# Substitutions in a minibinder against the UvrC GIY-YIG domain

The target is the GIY-YIG domain of UvrABC system protein C from Leptospira interrogans serogroup Icterohaemorrhagiae serovar Lai.

Target sequence: ASPGCYLWKSKKGEVLYVGKAKNLDKRVRSYLKENHPDVKTKVLQREIFDLDWIATGTEKEALILEATLIKKHNPRFNV

Starting binder: SEEERARFEAVLRAAIEEVARELGVSRNAMKIILDGIVKEKRAEYLGMSPEEQRRAMREDGKRVYESLLAAALSGDDDDDR

The two are predicted to dock like this:
């Protein structure tokens, strides 16, 4: 398991959101154990189609990559 | 056994396709999610029948998908560390 960034993409390939995870596999396990939060996601949910993952060697690299990808793509759903 | 392993992989492939279709996302997106889940839960799944595996994988895939979307909308991506 490694840190990295994930990219939510539209069907047309637009990068809609860039996120960082310190350990994607461990985050997956954490969510499997918890009760789900009641968060409405319908606008983003309607537009997303694909997910990409870019692994990095360290958390610092993931942080830098996240910032780089946000600057490059200016994703509509990142604040 | 090899037969059980092949059956498990077939169930996983079917679950990926079913959940991707249900959620309206690509098979690649759901494969990334479910492969991650399997890395953490393989032993638990192997204790289930194929029908139970398929149902559990679908439920787990949807749960993780929803959780990742919730994190994206909240803007809080490092809450697991």
């Amino acid at each position: 398991a490694s840190p990295g960034c994930y990219l939510w993409k539209s069907k047309k390939g637009e990068v809609l959101y860039v996120g960082k995870a310190k350990n994607l596999d461990k985050r997956v396990r954490s969510y499997l154990k918890e009760n789900h939060p009641d968060v409405k996601t319908k606008v983003l949910q309607r537009e997303i189609f694909d997910l990409d993952w870019i692994a990095t060697g360290t958390e610092k690299e993931a942080l830098i990559l996240e910032a780089t990808l946000i600057k490059k793509h200016n994703p509509r759903f990142n604040v | 056994s090899e037969e059980e392993r092949a059956r498990f992989e077939a169930v996983l492939r079917a679950a990926i396709e079913e959940v991707a279709r249900e959620l309206g996302v690509s098979r690649n997106a759901m494969k990334i999610i479910l492969d991650g889940i399997v890395k953490e839960k393989r032993a638990e799944y192997l204790g289930m029948s194929p029908e139970e595996q398929r149902r559990a994988m679908r439920e787990d895939g949807k749960r993780v998908y929803e959780s990742l979307l919730a994190a994206a909308l909240s803007g809080d991506d490092d809450d697991d560390r």

All structures and binding effects here are computed predictions, so experiments might show something different.

## Variant 1: L69F

Problem: Is L69F, in the binder's third helix, neutral for predicted binding?

Solution: Yes, neutral. Neither leucine nor the larger phenylalanine yields a reliable placement on the target, so there are no contacts to compare. The starting design remains the parent, the best design so far.

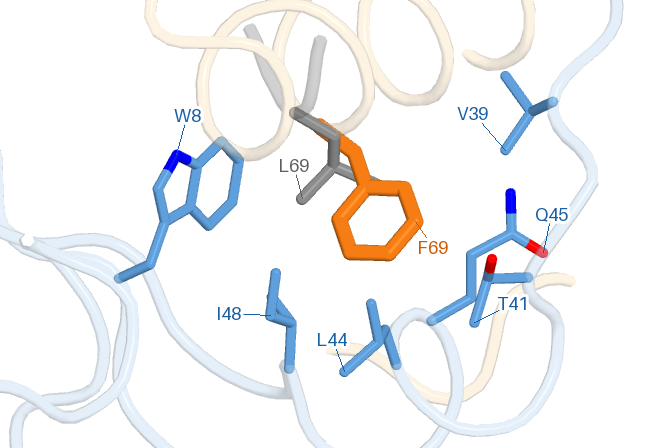
Binder substitution L69F with target W8, T41, L44 and I48; the old side chain is gray, the new one orange and target residues blue. Here and below, any dashes link polar atoms that lie close in one sampled model; the text goes by what most predictions agree on, which may be fewer bonds.

## Variant 2: L73F

Problem: Is the L73F variant a weaker or stronger predicted partner for the target?

Solution: Apparently neither. In helix 3, the new ring rests against target T41 and L44, but this brings no evident advantage over the parent, whose placement is uncertain. L73 stays.

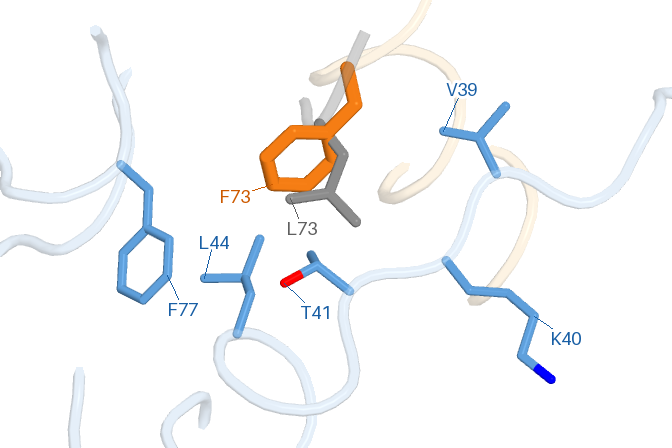
Binder L73F with target V39, K40, T41, L44 and F77.

## Variant 3: A72F and D78W

Problem: Suppose A72F and D78W were present. Would predicted binding be poorer?

Solution: No, about as good as before. Adding aromatic surface to helix 3 and the tail after it leaves the binder without a settled placement. Neither substitution is kept.

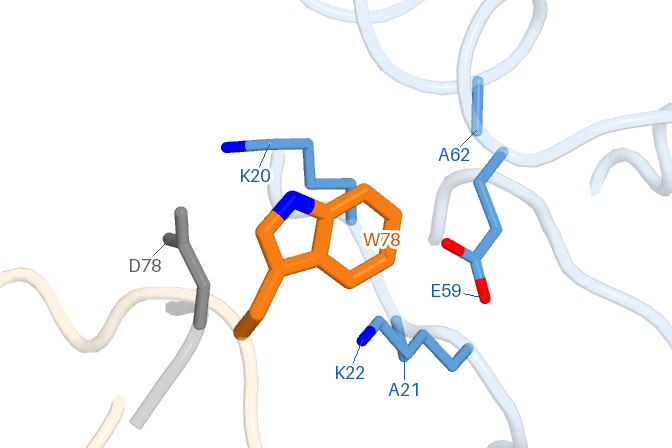
Binder D78W with target K20, A21, K22, E59 and A62.

## Variant 4: F8M and R63K

Problem: Are F8M and R63K together neutral as far as modelled binding goes?

Solution: Yes. Binder position 8 in helix 1 stays hydrophobic, and position 63 in helix 3 stays positive. Neither new residue touches the target consistently, and the parent stands.

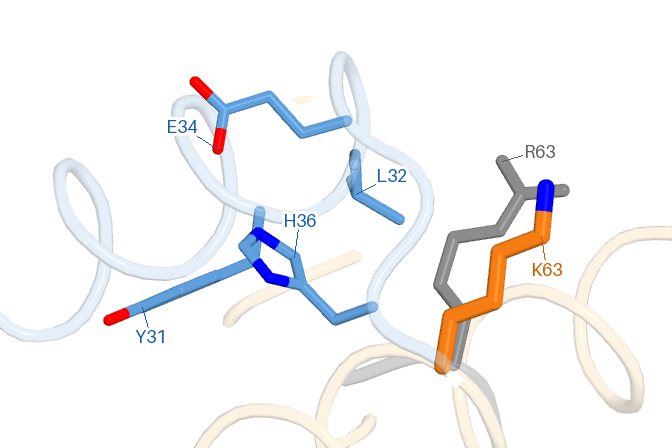
Binder R63K with target Y31, L32, E34 and H36.

## Variant 5: V25M

Problem: Is the V25M variant expected to be a weaker or stronger partner?

Solution: Neither, it appears. With valine or the longer methionine in the loop before helix 2, the binder's position is unresolved. V25 stays.

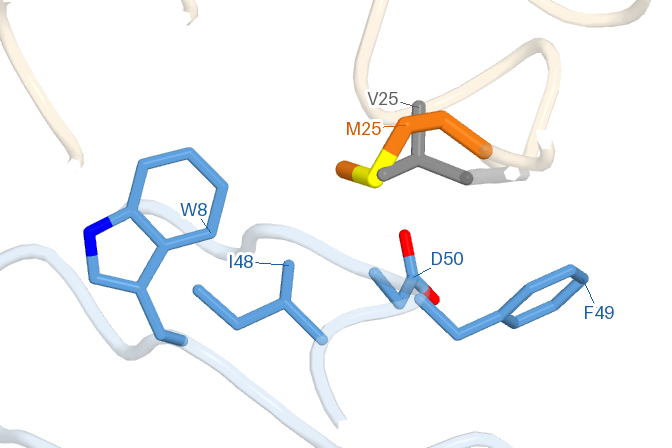
Binder V25M with target W8, I48, F49 and D50.

## Variant 6: R81D

Problem: Suppose R81D were present. Would the design be a poorer binder in the predictions?

Solution: No, much the same. Reversing the charge of the binder's last side chain produces no dependable docking arrangement, and the parent is retained.

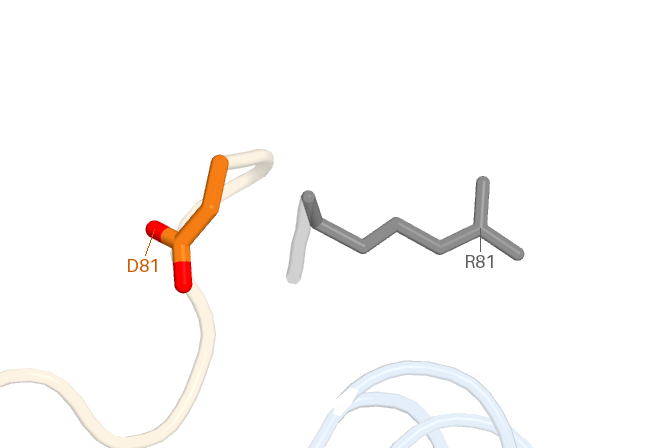
Binder R81D, with the old binder overlaid on the new pose and no target residue near enough to draw.

## Variant 7: G24S and D77M

Problem: Is combining G24S with D77M neutral for computed binding?

Solution: Yes, neutral. These loop substitutions remove a flexible glycine and a negative charge, yet where the binder sits remains unclear. Neither carries forward.

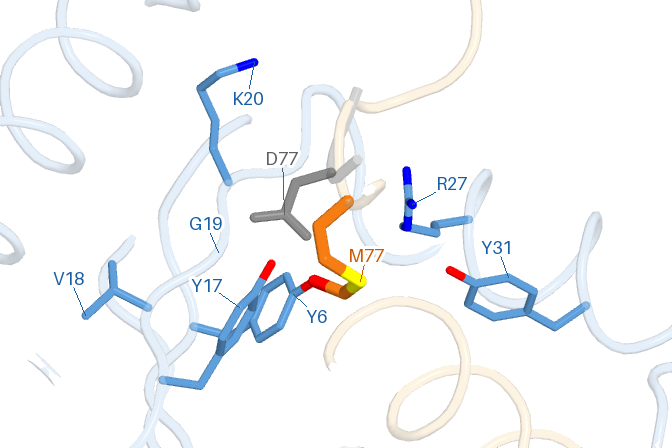
Binder D77M with target Y6, Y17, R27 and Y31.

## Variant 8: G36I and D78Y

Problem: Is the variant with G36I and D78Y a weaker or stronger predicted partner?

Solution: Far stronger, it appears. The binder now adopts a defined position. In helix 2, where glycine offers no side chain, I36 nestles against target L24, D25 and V28. In the tail, Y78 only grazes target K20 and R27.

Isoleucine plausibly covers a largely hydrophobic patch, and replacing glycine may also steady the helix. The substitutions arrive together, however, so neither can take sole credit. This variant becomes the parent.

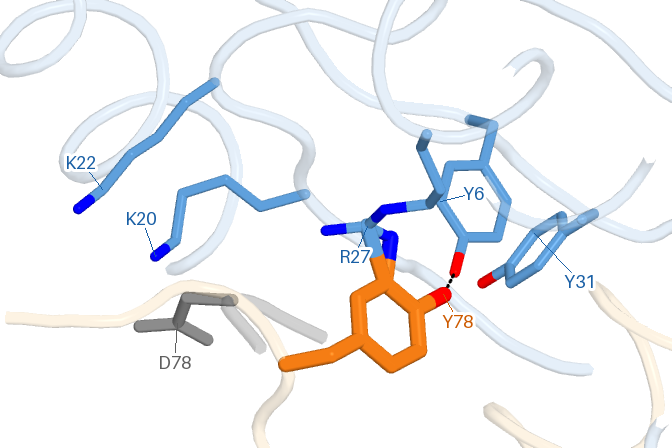
Binder D78Y with target Y6, K20, K22, R27 and Y31.

## Variant 9: I37V

Problem: Suppose I37V were present. Would modelled binding become poorer?

Solution: No, better. Both isoleucine and valine at this helix 2 position lie against target L32. Valine keeps the branched, hydrophobic character with one carbon fewer, but the contacts do not explain the gain. V37 joins the parent.

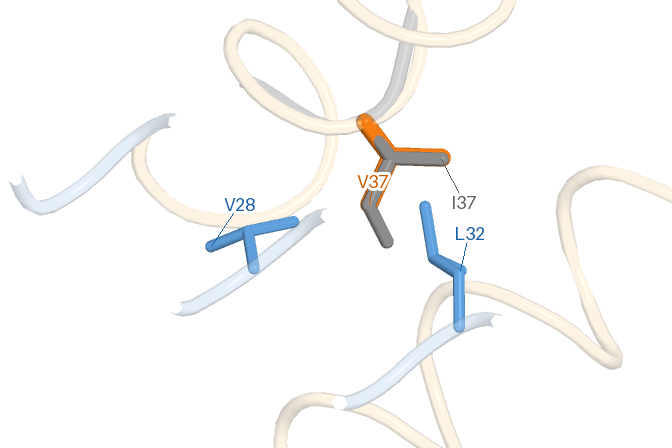
Binder I37V with target V28 and L32.

## Variant 10: I32Y and D77W

Problem: Are I32Y and D77W together neutral for predicted binding?

Solution: No, they are highly detrimental. In the parent, I32 of helix 2 sits against target L51 and D52, while D77 in the tail hydrogen-bonds to target Y6 and forms a salt bridge with target R27. The variant can no longer be placed reliably.

Either bulky ring might crowd its site, and tryptophan cannot supply the salt bridge, but their effects cannot be separated. Both substitutions are dropped.

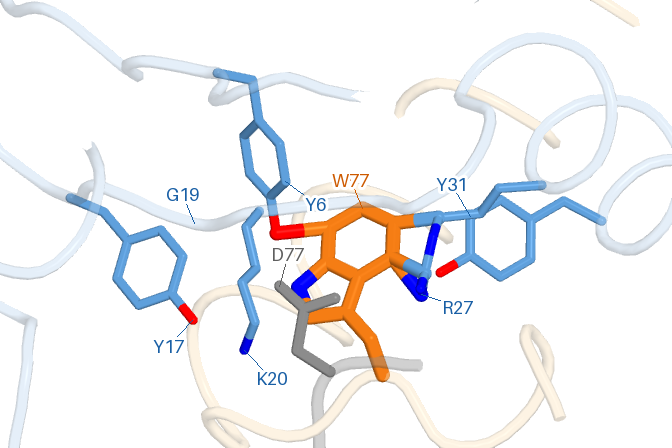
Binder D77W with target Y6, Y17, R27 and Y31.

## Variant 11: V64A and A71S

Problem: Do V64A and A71S, both in helix 3, make a weaker or stronger predicted partner?

Solution: Weaker, it appears. Binder V64 reaches target V28, Y31 and L32, whereas alanine reaches only Y31. Binder A71 just brushes target Y31, while S71 leans on target R27 and hydrogen-bonds to it.

The binder also shifts. Among other changes, its S67 gains hydrogen bonds to target S30 and the Y31 backbone, and its V37 loses target L32. The new polar contacts may fail to repay the lost hydrophobic packing, though neither substitution is tested alone. The parent stands.

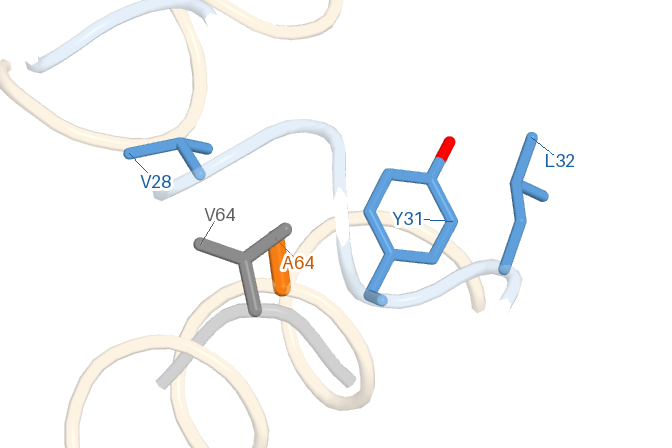
Binder V64A with target V28, Y31 and L32.

## Variant 12: I32L and D77Q

Problem: Suppose I32L and D77Q were present. Would binding be expected to suffer?

Solution: No, it is about as good as before. Binder position 32 trades target L51 for W53 while keeping D52. Binder Q77 makes no lasting contact, giving up aspartate's links to target Y6 and R27.

Elsewhere, binder A72 and D76 pick up target Y6 and binder Y65 meets target I48, while binder E40 and L68 lose packing with target R29 and W8, respectively. Gains and losses may cancel. Neither substitution is kept.

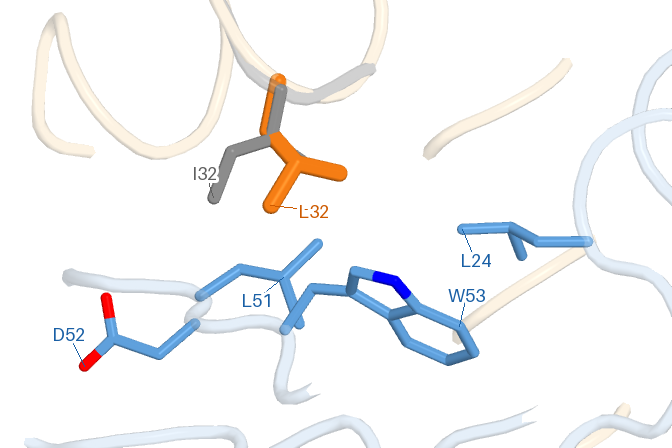
Binder I32L with target L24, L51, D52 and W53.

## Variant 13: I33L and L69V

Problem: Is the pair I33L and L69V neutral as far as computed binding goes?

Solution: No, it is beneficial. In helix 2, position 33 touches target L51 before and after. In helix 3, L69 contacts target L44, Q45 and I48; V69 keeps L44 and I48 and exchanges Q45 for W8 and T41. Binder A70 also gains target V39, while binder I32 loses target D52.

The shorter valine may let helix 3 sit more snugly on this mostly nonpolar surface, although I33L could contribute too. Both enter the parent.

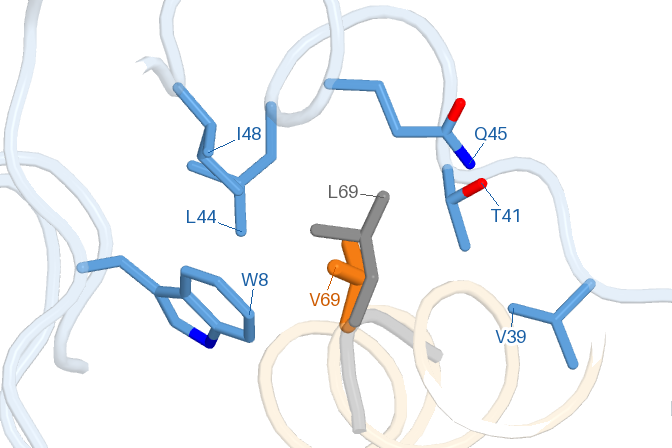
Binder L69V with target W8, V39, T41, L44, Q45 and I48.

## Variant 14: V37I and E51A

Problem: Is the variant with V37I and E51A a weaker or stronger modelled partner?

Solution: Apparently neither. Binder position 37 stays against target L32, and binder position 51, in helix 3, has no consistent partner either way. Binder E66 and A70 gain target P37, and binder V69 gains target Q45. Binder A70 leaves target V39, and binder R63 loses its hydrogen bond to the target E34 backbone.

Restoring isoleucine has no net cost here, so valine's earlier advantage may depend on context or be offset by E51A. The parent is unchanged.

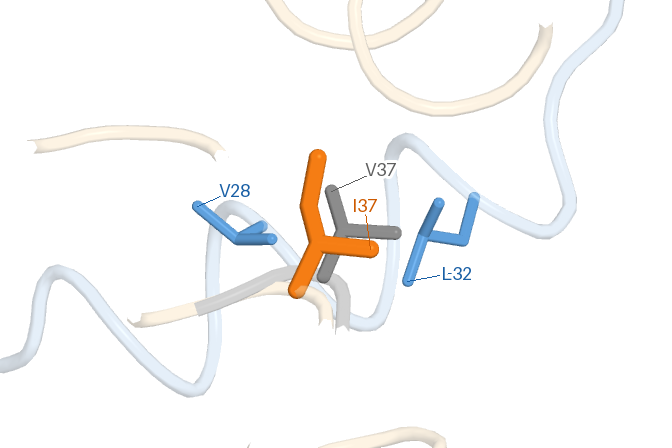
Binder V37I with target V28 and L32.

## What this target wants from a binder

The best design is variant 13, carrying I33L, G36I, I37V, L69V and D78Y. It is predicted to bind far better than the starting design, with moderate confidence in its interface.

Its sequence: SEEERARFEAVLRAAIEEVARELGVSRNAMKILLDIVVKEKRAEYLGMSPEEQRRAMREDGKRVYESLVAAALSGDDYDDR

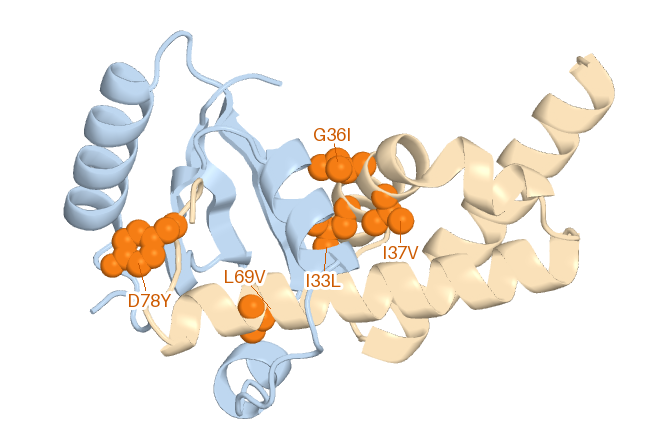
The whole complex, with the target pale blue, the binder pale orange and side chains that differ from the start as orange spheres.

The predictions favor a hydrophobic face built from two helices. Helix 2 supplies aliphatic side chains: I32 and L33 on target L51, I36 on target L24 and V28, and V37 on target L32. Helix 3 sets V64 against target V28, Y31 and L32, L68 against target Y6, W8 and Y31, and the compact V69 against target W8, T41, L44 and I48.

Polar contacts border this face. Binder S26 and N28 hydrogen-bond to the target strand spanning F49 to L51, binder K39 and E40 pair with target D25 and R29, and the acidic tail meets target K22, K26 and R27. Their individual worth is untested, and binder D77 can become glutamine alongside I32L without evident cost.

The predictions favor keeping I36 with Y78 over the original glycine and aspartate, although Y78 makes no notable contact in the best design. They argue against pairing large aromatics at binder positions 32 and 77, and against shrinking V64 to alanine together with A71S, even though that adds hydrogen bonds.